# Nanobody design against a Thiofilum LprI family protein

The target was a lysozyme inhibitor LprI family protein from Thiofilum, or possibly one domain of it.

Target sequence: MRILWGGLLWLTLSSYAGAANLNCTEIEKFSDDDSAIDLCLKQANDTLNRNYEQLQKRYKTSREKSTALLNMQIAWLALREAQCDLAGYNAQTKNSLMRTAQRCVVKMTLKRAHELREMP

Starting nanobody, numbered sequentially along the chain: QVQLQESGGGLVQAGGSLRLSCAASGTFFFLSKMGWYRQAPGKERELVAGISVTGTTDYADSVKSRFTISRDNAKNTVYLQMNSLKPEDTAVYYCAAKDVSGKKYDYWGQGTQVTVSS

Co-folded model of the target and the binder:
């Protein structure tokens, strides 16, 4: 009994260990894996925050650029919320509404993090 | 990572007012929602008020029209104006926040005591 349970647990842990190295740009391949979605949400947000911080430091000597950066990012956060809410409402089933919205957040956030990295 | 620091609590007579503040500091990132919870002695913690990054507010029924939440996104600071205070408002008030993931309140302050005397 313990060996069989331990064997199944090892396979599950191996999957989670592999998920720790997963490519979050391919989040749709993990559509029903809440742990993968949660990991990718954290990774996308961390990347977004790091890239935003670099822009803050770059623009800190200009009030105009700092204000524009803040306003730009606030507008983007509002867009992400609205767009991913719509994606969730368009989910194929009500049971997949939340996961669909969360995958939308991952994808939008990774794309935005790249956009921020490319800004002058 | 994110640290939340409350201020503005204290002792006040019934009918009086207090203004709570909560400042977020630490790693730079946007908090999608900030808000206030409270816990009275012997009771469960309850939501008092919340505010999104775009300014959308929600309130517990027990505090509507008396409490007003506001936020300064440049400072990542949220305020709770509490008017017409009642003894039933006596509690520890906790600041709480969600990061940009938006799933749940992941960040909590240590709390500030509000005591409303008769």

All structures and outcomes here were computed, and none was measured in a laboratory.

Mutant 1. Changing Thr54 to Leu and Thr56 to Arg in CDR2 increased predicted affinity. The starting nanobody could not be placed reliably on the target. Now Leu54 lay against target Ala78, Glu81 and Ala82, with a backbone hydrogen bond to Glu81, and Arg56 formed a salt bridge with target Asp85. A hydrophobic side chain beside a positive one plausibly suited this helical patch of alanines and acids. This became the template, the best design so far.

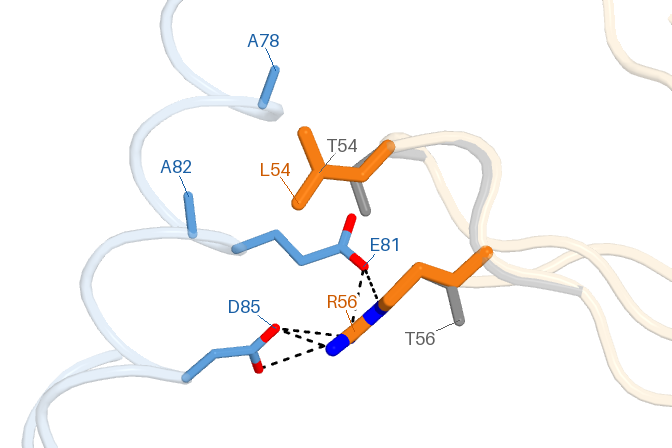
Thr54 to Leu and Thr56 to Arg near target Ala78, Glu81, Ala82 and Asp85, with old side chains gray, new ones orange and target residues blue. Each close-up shows one of several predicted models, with close polar atoms joined by dashes; some don't hold up in repeat predictions, and the text doesn't count them.

Mutant 2. Phe29 to Asn, in CDR1, left predicted binding essentially unchanged. The phenylalanine had rested on target Tyr52, whereas asparagine found no lasting partner. That aromatic contact apparently contributed little in this pose. The template kept Phe29.

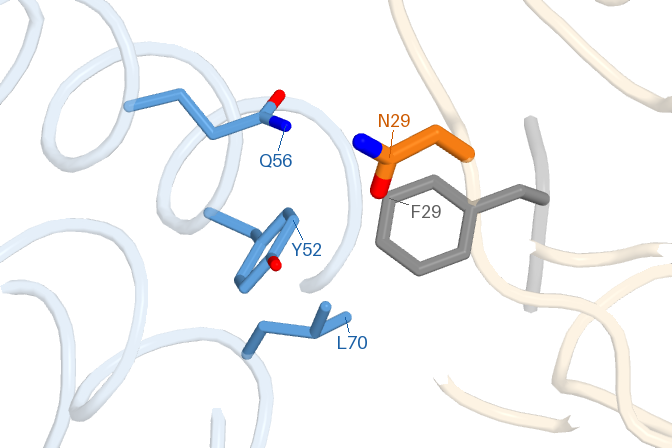
Phe29 to Asn, with target Tyr52, Gln56 and Leu70.

Mutant 3. Phe30 to Ile in CDR1, with Ser52 to Thr in CDR2, was favored by the calculation. Phe30 had touched target Gln73 and Leu77; isoleucine also reached Leu70 and Ile74, covering more of a largely aliphatic patch. Thr52 kept serine's hydrogen bond to target Glu81 and added packing against it. As the pose shifted, the Phe28 backbone gained a hydrogen bond to target Gln56, while Thr27 and Val53 lost theirs to target Glu53 and Glu81. Neither mutation could be credited alone, and both entered the template.

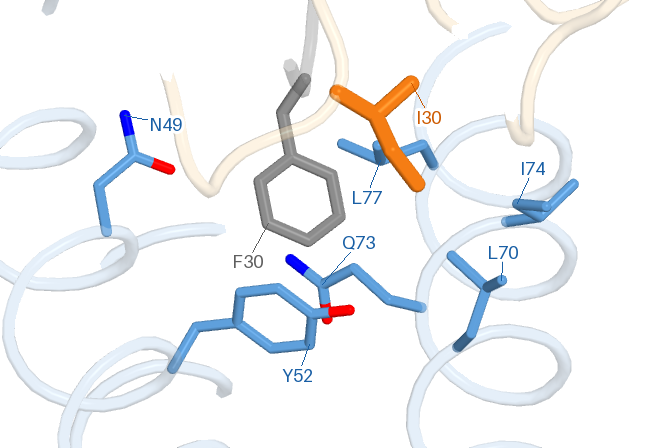
Phe30 to Ile, with target Asn49, Tyr52, Leu70, Gln73, Ile74 and Leu77.

Mutant 4. With Ile30 to Trp and Leu54 to His, the nanobody was far less likely to bind, by the model. No dependable pose remained to replace the packing of Ile30 around target Leu77 and of Leu54 on target Glu81 and Ala82. Either ring may have fitted poorly where an aliphatic side chain had sat.

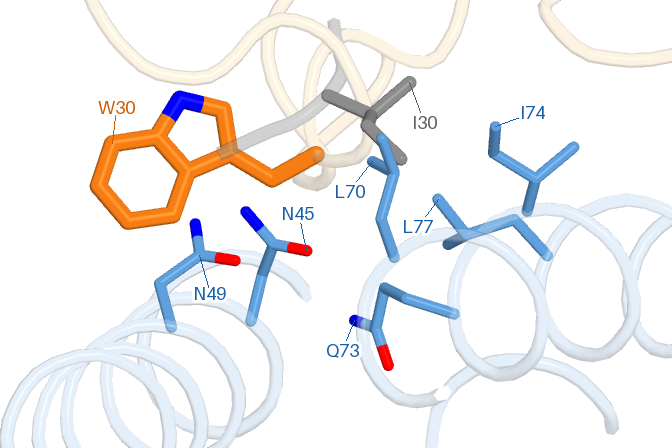
Ile30 to Trp, overlaid on the template pose, with target Asn45, Asn49, Leu70, Gln73, Ile74 and Leu77.

Mutant 5. Phe28 to Tyr in CDR1, together with Leu54 to Tyr, was predicted to diminish binding. Tyr28 leaned on target Glu53 but lacked the backbone hydrogen bond to Gln56. Tyr54 contacted target Leu77, Ala78 and Glu81 and hydrogen-bonded to the glutamate. However, the nanobody moved, separating Thr52 from target Glu81 and Ile30 from target Ile74. The new contacts seemingly did not repay these losses, and the template stood.

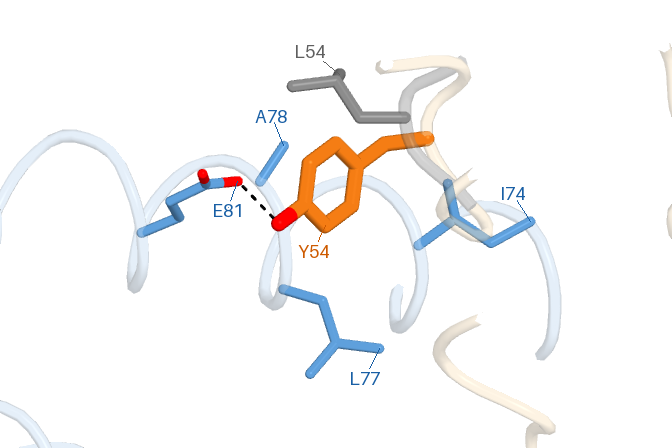
Leu54 to Tyr, with the template overlaid on the mutant pose, beside target Ile74, Leu77, Ala78 and Glu81.

Mutant 6. Predicted affinity fell sharply for Phe29 to Asp combined with Leu54 to Ile. Asp29 stayed against target Asn49, where the template's Phe29 sat, and added a hydrogen bond. Ile54 kept the backbone bond to target Glu81 but traded Ala82 for Ala78. Elsewhere, Phe28 lost its bond to target Gln56 and Val100 left target Leu41, although Lys103 paired with target Asp38. These exchanges did not clearly explain so large a drop; adding negative charge against an acidic surface may have contributed.

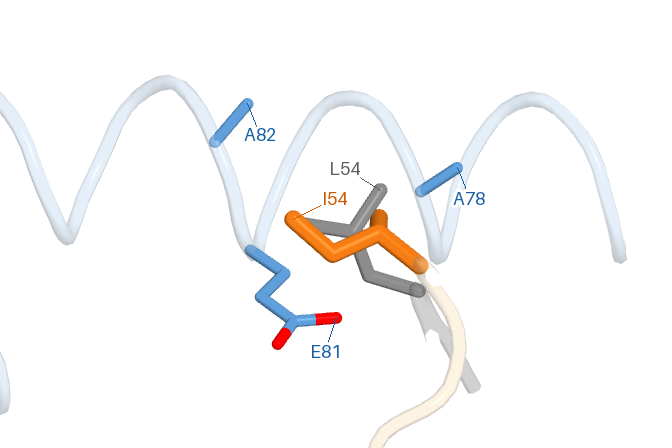
Leu54 to Ile, with target Ala78, Glu81 and Ala82.

Mutant 7. The calculation strongly disfavored Arg56 to Thr with Val100 to Ser, the latter in CDR3. Arg56 had formed salt bridges with target Glu81 and Asp85, while threonine held no consistent contact. Val100 had packed against target Leu41 and Asn45, but serine only grazed Asn45, Arg80 and Val105. Thr52 and Leu54 also lost their hydrogen bonds to target Glu81. Removing a charge pairing and a hydrophobic contact together probably loosened both loops.

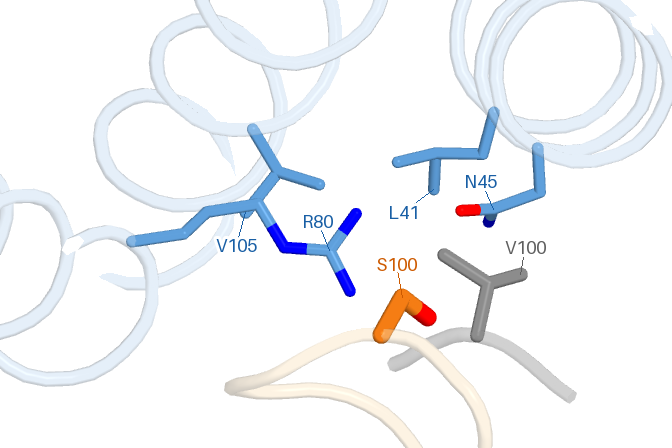
Val100 to Ser, with target Leu41, Asn45, Arg80 and Val105.

Mutant 8. Ile30 to Thr and Leu54 to Val greatly decreased predicted affinity. In a shifted pose, Thr30 left the target patch around Ile74 and Leu77 and merely brushed Asn45. Val54 touched only target Ala78, without the backbone bond to Glu81, and the hydrogen bonds from Phe28 and Thr52 disappeared. These shorter side chains may have offered too little hydrophobic surface to hold the loops in place.

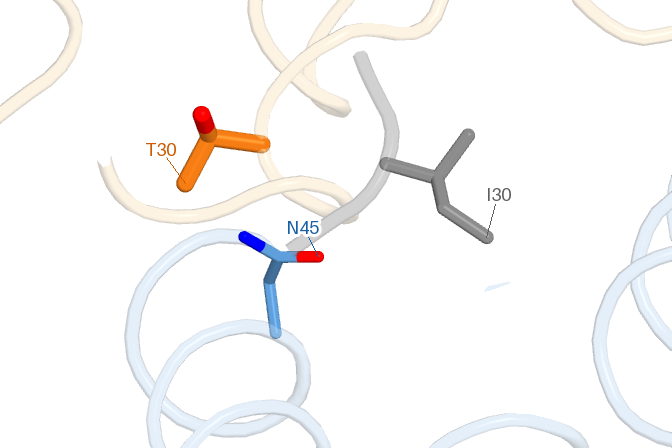
Ile30 to Thr, with the template overlaid on the mutant pose, beside target Asn45.

Mutant 9. Val53 to Phe in CDR2, plus Val100 to Met, made binding much less likely in the model. Val53 had sat on target Leu77 and Ala78, and Val100 on target Leu41 and Asn45, but the mutant could not be positioned with confidence. Both replacements were hydrophobic, so size or shape was the likelier problem at one or both sites.

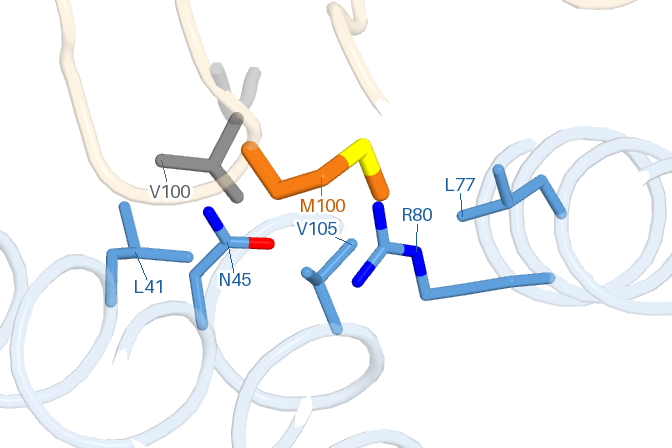
Val100 to Met, overlaid on the template pose, with target Leu41, Asn45, Leu77, Arg80 and Val105.

Mutant 10. Phe28 to Ile with Thr52 to Arg was heavily disfavored by the calculation. The template's hydrogen bonds from the Phe28 backbone to target Gln56 and from Thr52 to target Glu81 gave way to an uncertain pose. Arginine could in principle pair with the glutamate, but may have been too long for a site that threonine already reached.

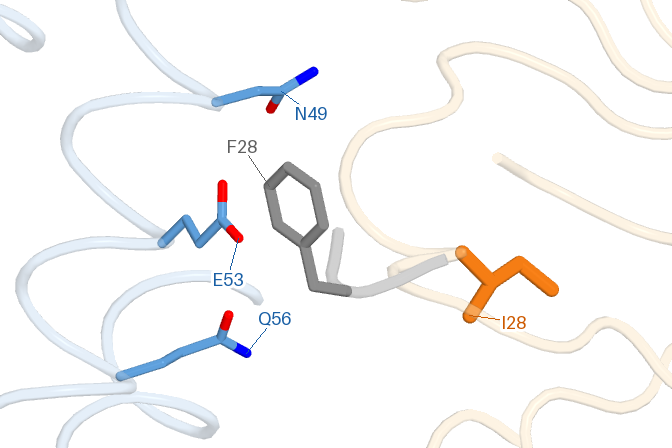
Phe28 to Ile, overlaid on the template pose, with target Asn49, Glu53 and Gln56.

Mutant 11. Changing Val53 to Met and Arg56 to Ser was predicted to diminish binding severely. The model found no reliable arrangement of the complex. Serine could not reproduce arginine's salt bridges to target Glu81 and Asp85, and methionine may have crowded valine's place on target Leu77 and Ala78. Their separate effects remained unknown.

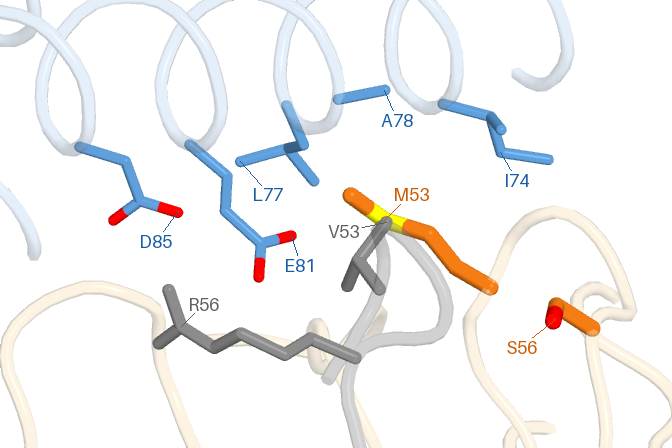
Val53 to Met and Arg56 to Ser, with target Ile74, Leu77, Ala78, Glu81 and Asp85.

Mutant 12. Ile30 to Trp, this time with Leu54 to Ala, brought a steep decrease in predicted affinity. The pose moved, and Trp30 lay on target Asn49, away from isoleucine's aliphatic patch. Ala54 retained the backbone bond to target Glu81 but packed only on Ala78, and Phe28 lost its bond to target Gln56. Both Trp30 mutants fared badly, suggesting that the ring was too bulky, although each also changed Leu54.

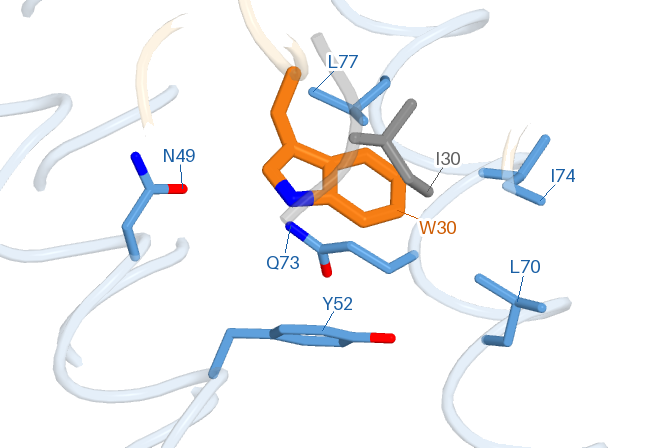
Ile30 to Trp, with target Asn49, Tyr52, Leu70, Gln73, Ile74 and Leu77.

Mutant 13. Arg56 to Tyr alone left the nanobody far less likely to bind, by the model. With the salt bridges to target Glu81 and Asp85 removed, no convincing pose emerged. A large neutral side chain thus served no better than threonine or serine had in the double mutants, pointing to arginine's positive charge, and probably its reach, as the useful features.

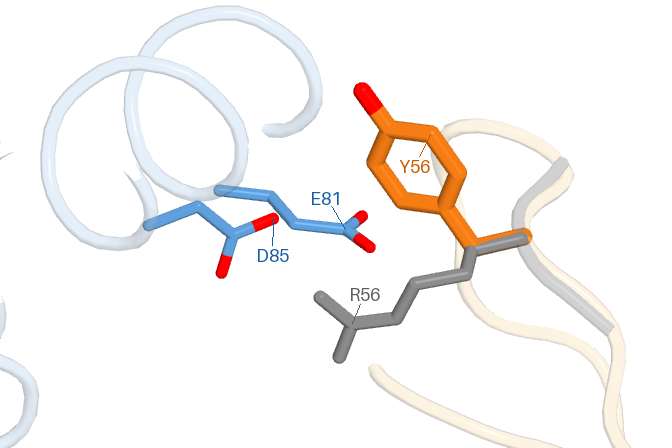
Arg56 to Tyr, overlaid on the template pose, with target Glu81 and Asp85.

Mutant 14. The CDR3 mutations Asp99 to Asn and Ser101 to Arg were strongly disfavored by the calculation. Asp99 had been close to the like charge of target Asp46, and Ser101 had only skimmed target Leu41 and Gln102. Despite removing that apparent repulsion, the mutant had no well-defined pose. The old contacts did not explain this; arginine may have lacked room, or Asp99 may have supported the loop's shape.

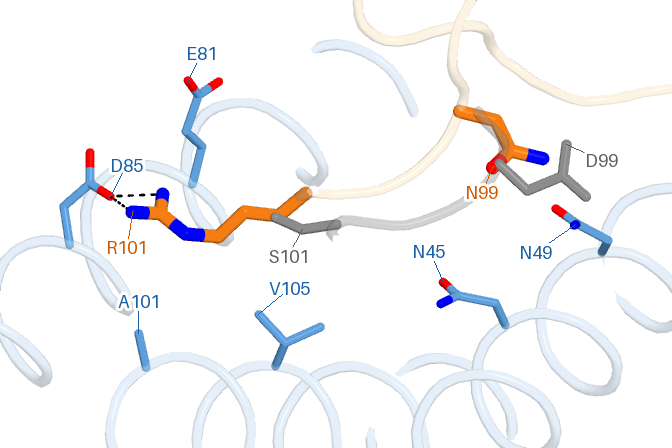
Asp99 to Asn and Ser101 to Arg, with target Asn45, Asn49, Glu81, Asp85, Ala101 and Val105.

Mutant 15. Lys103 to Arg, in CDR3, was predicted to boost binding. Lysine had made only glancing contact with target Asp34 and Asp38. Arginine formed a salt bridge with Asp38 and packed along target Asp38, Leu41 and Lys42, while the binder's Gly102 gained a backbone hydrogen bond to target Gln102. Since the charge was unchanged, the broad guanidinium group probably gave a better fit, enough to offset the nearby positive charge of Lys42. This became the template.

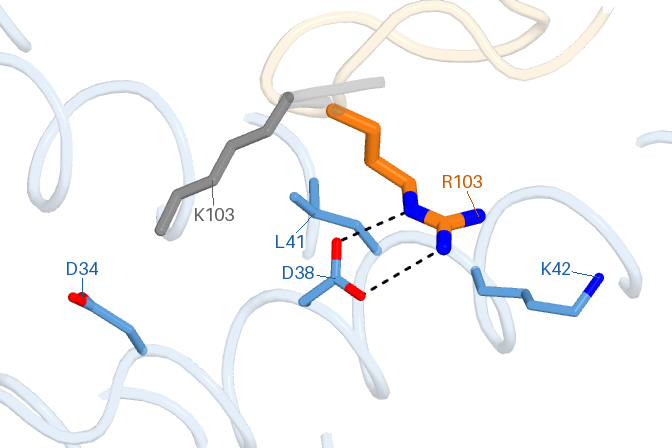
Lys103 to Arg, with target Asp34, Asp38, Leu41 and Lys42.

Mutant 16. On its own, Phe28 to Ile decreased predicted affinity. Phe28 had lain against target Glu53, with its backbone bonded to Gln56. Isoleucine scarcely reached Glu53 and lost that bond, and Ile30 came away from target Gln73. Phenylalanine may have helped position CDR1 in a way that neither isoleucine nor, in mutant 5, tyrosine reproduced. It stayed in the template.

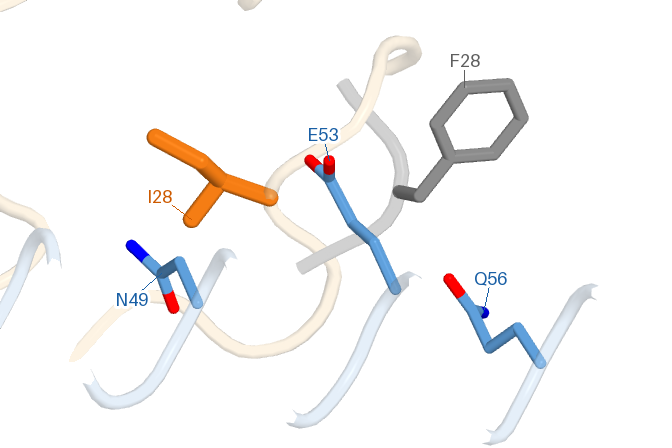
Phe28 to Ile, with target Asn49, Glu53 and Gln56.

Mutant 17. Val100 to Thr made binding less likely, by the model. Threonine kept valine's contact with target Asn45 but not with Leu41. Arg103 also left target Leu41, and Gly102 lost its bond to target Gln102. Because the two side chains are nearly the same shape, exchanging a methyl for a hydroxyl beside a leucine was the probable cost.

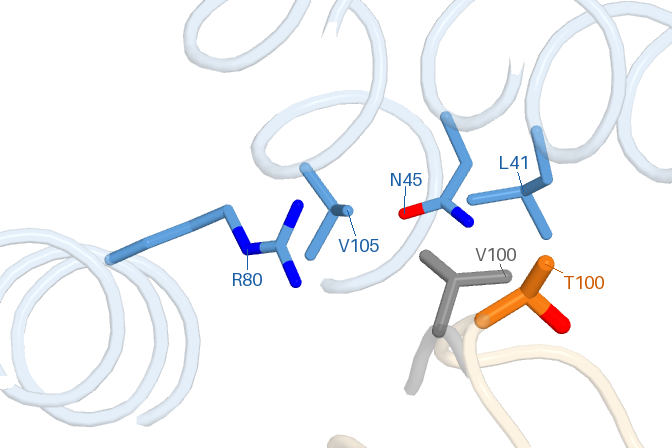
Val100 to Thr, with target Leu41, Asn45, Arg80 and Val105.

Mutant 18. Thr52 to Leu was predicted to diminish binding drastically. Threonine had both hydrogen-bonded to and packed against target Glu81, whereas the leucine mutant yielded no trustworthy pose. Leucine is larger and has no hydroxyl. Alongside the results with serine and arginine, this suggested that the site called for a small hydrogen-bond donor.

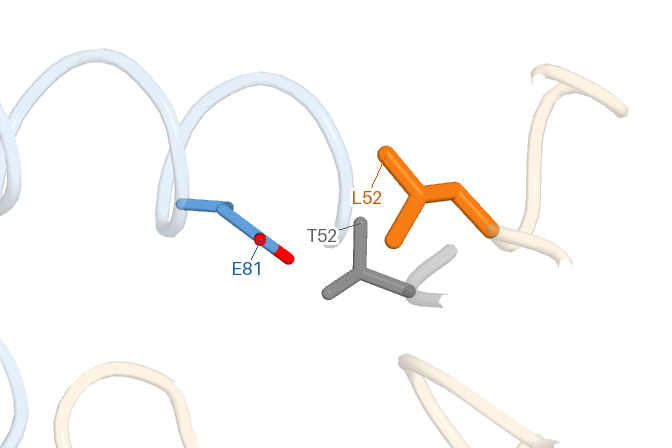
Thr52 to Leu, with target Glu81.

The best design overall was mutant 15, carrying Phe30 to Ile, Ser52 to Thr, Thr54 to Leu, Thr56 to Arg and Lys103 to Arg. It was far more likely to bind than the starting nanobody, by the model, although its predicted interface was only moderately certain.

Final sequence: QVQLQESGGGLVQAGGSLRLSCAASGTFFILSKMGWYRQAPGKERELVAGITVLGRTDYADSVKSRFTISRDNAKNTVYLQMNSLKPEDTAVYYCAAKDVSGRKYDYWGQGTQVTVSS

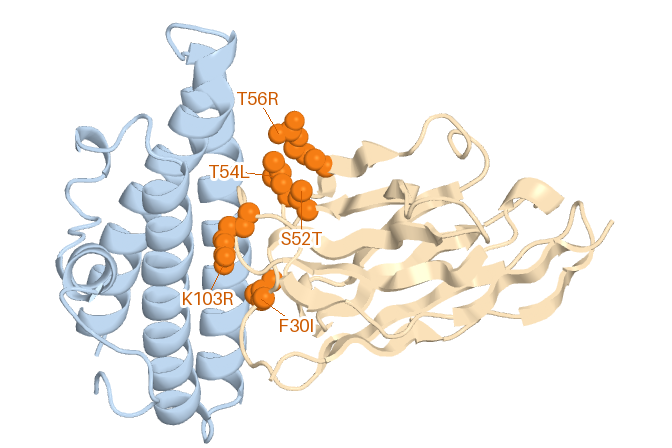
The final complex, with the target pale blue, the nanobody pale orange and side chains that differ from the start as orange spheres.

The predictions favored a binder that met this target's acidic helices with arginines and covered its hydrophobic patches with modestly sized aliphatic side chains. CDR2 centered on target Glu81, with a small hydroxyl-bearing residue at binder position 52, Val53 on target Leu77 and Ala78, Leu54 on target Glu81 and Ala82, and Arg56 paired with target Asp85. In CDR1, the model preferred Phe28 against target Glu53 and Ile30 across target Leu70, Gln73, Ile74 and Leu77, where framework Asn73 also touched target Ile74. In CDR3, it favored nonpolar Val100 beside target Leu41 and Arg103 paired with target Asp38.

Single mutations gave the firmest predicted support for Phe28, Thr52, Arg56, Val100 and Arg103; the preferences at binder positions 30, 53 and 54 rested on double mutants. Position 29 tolerated asparagine in an early template, but aspartate there was part of a strongly disfavored pair. The predictions argued against tryptophan at 30, larger side chains at 52 or 53, replacing Leu54, neutral residues at 56, polar or longer ones at 100, and combining Asn99 with Arg101.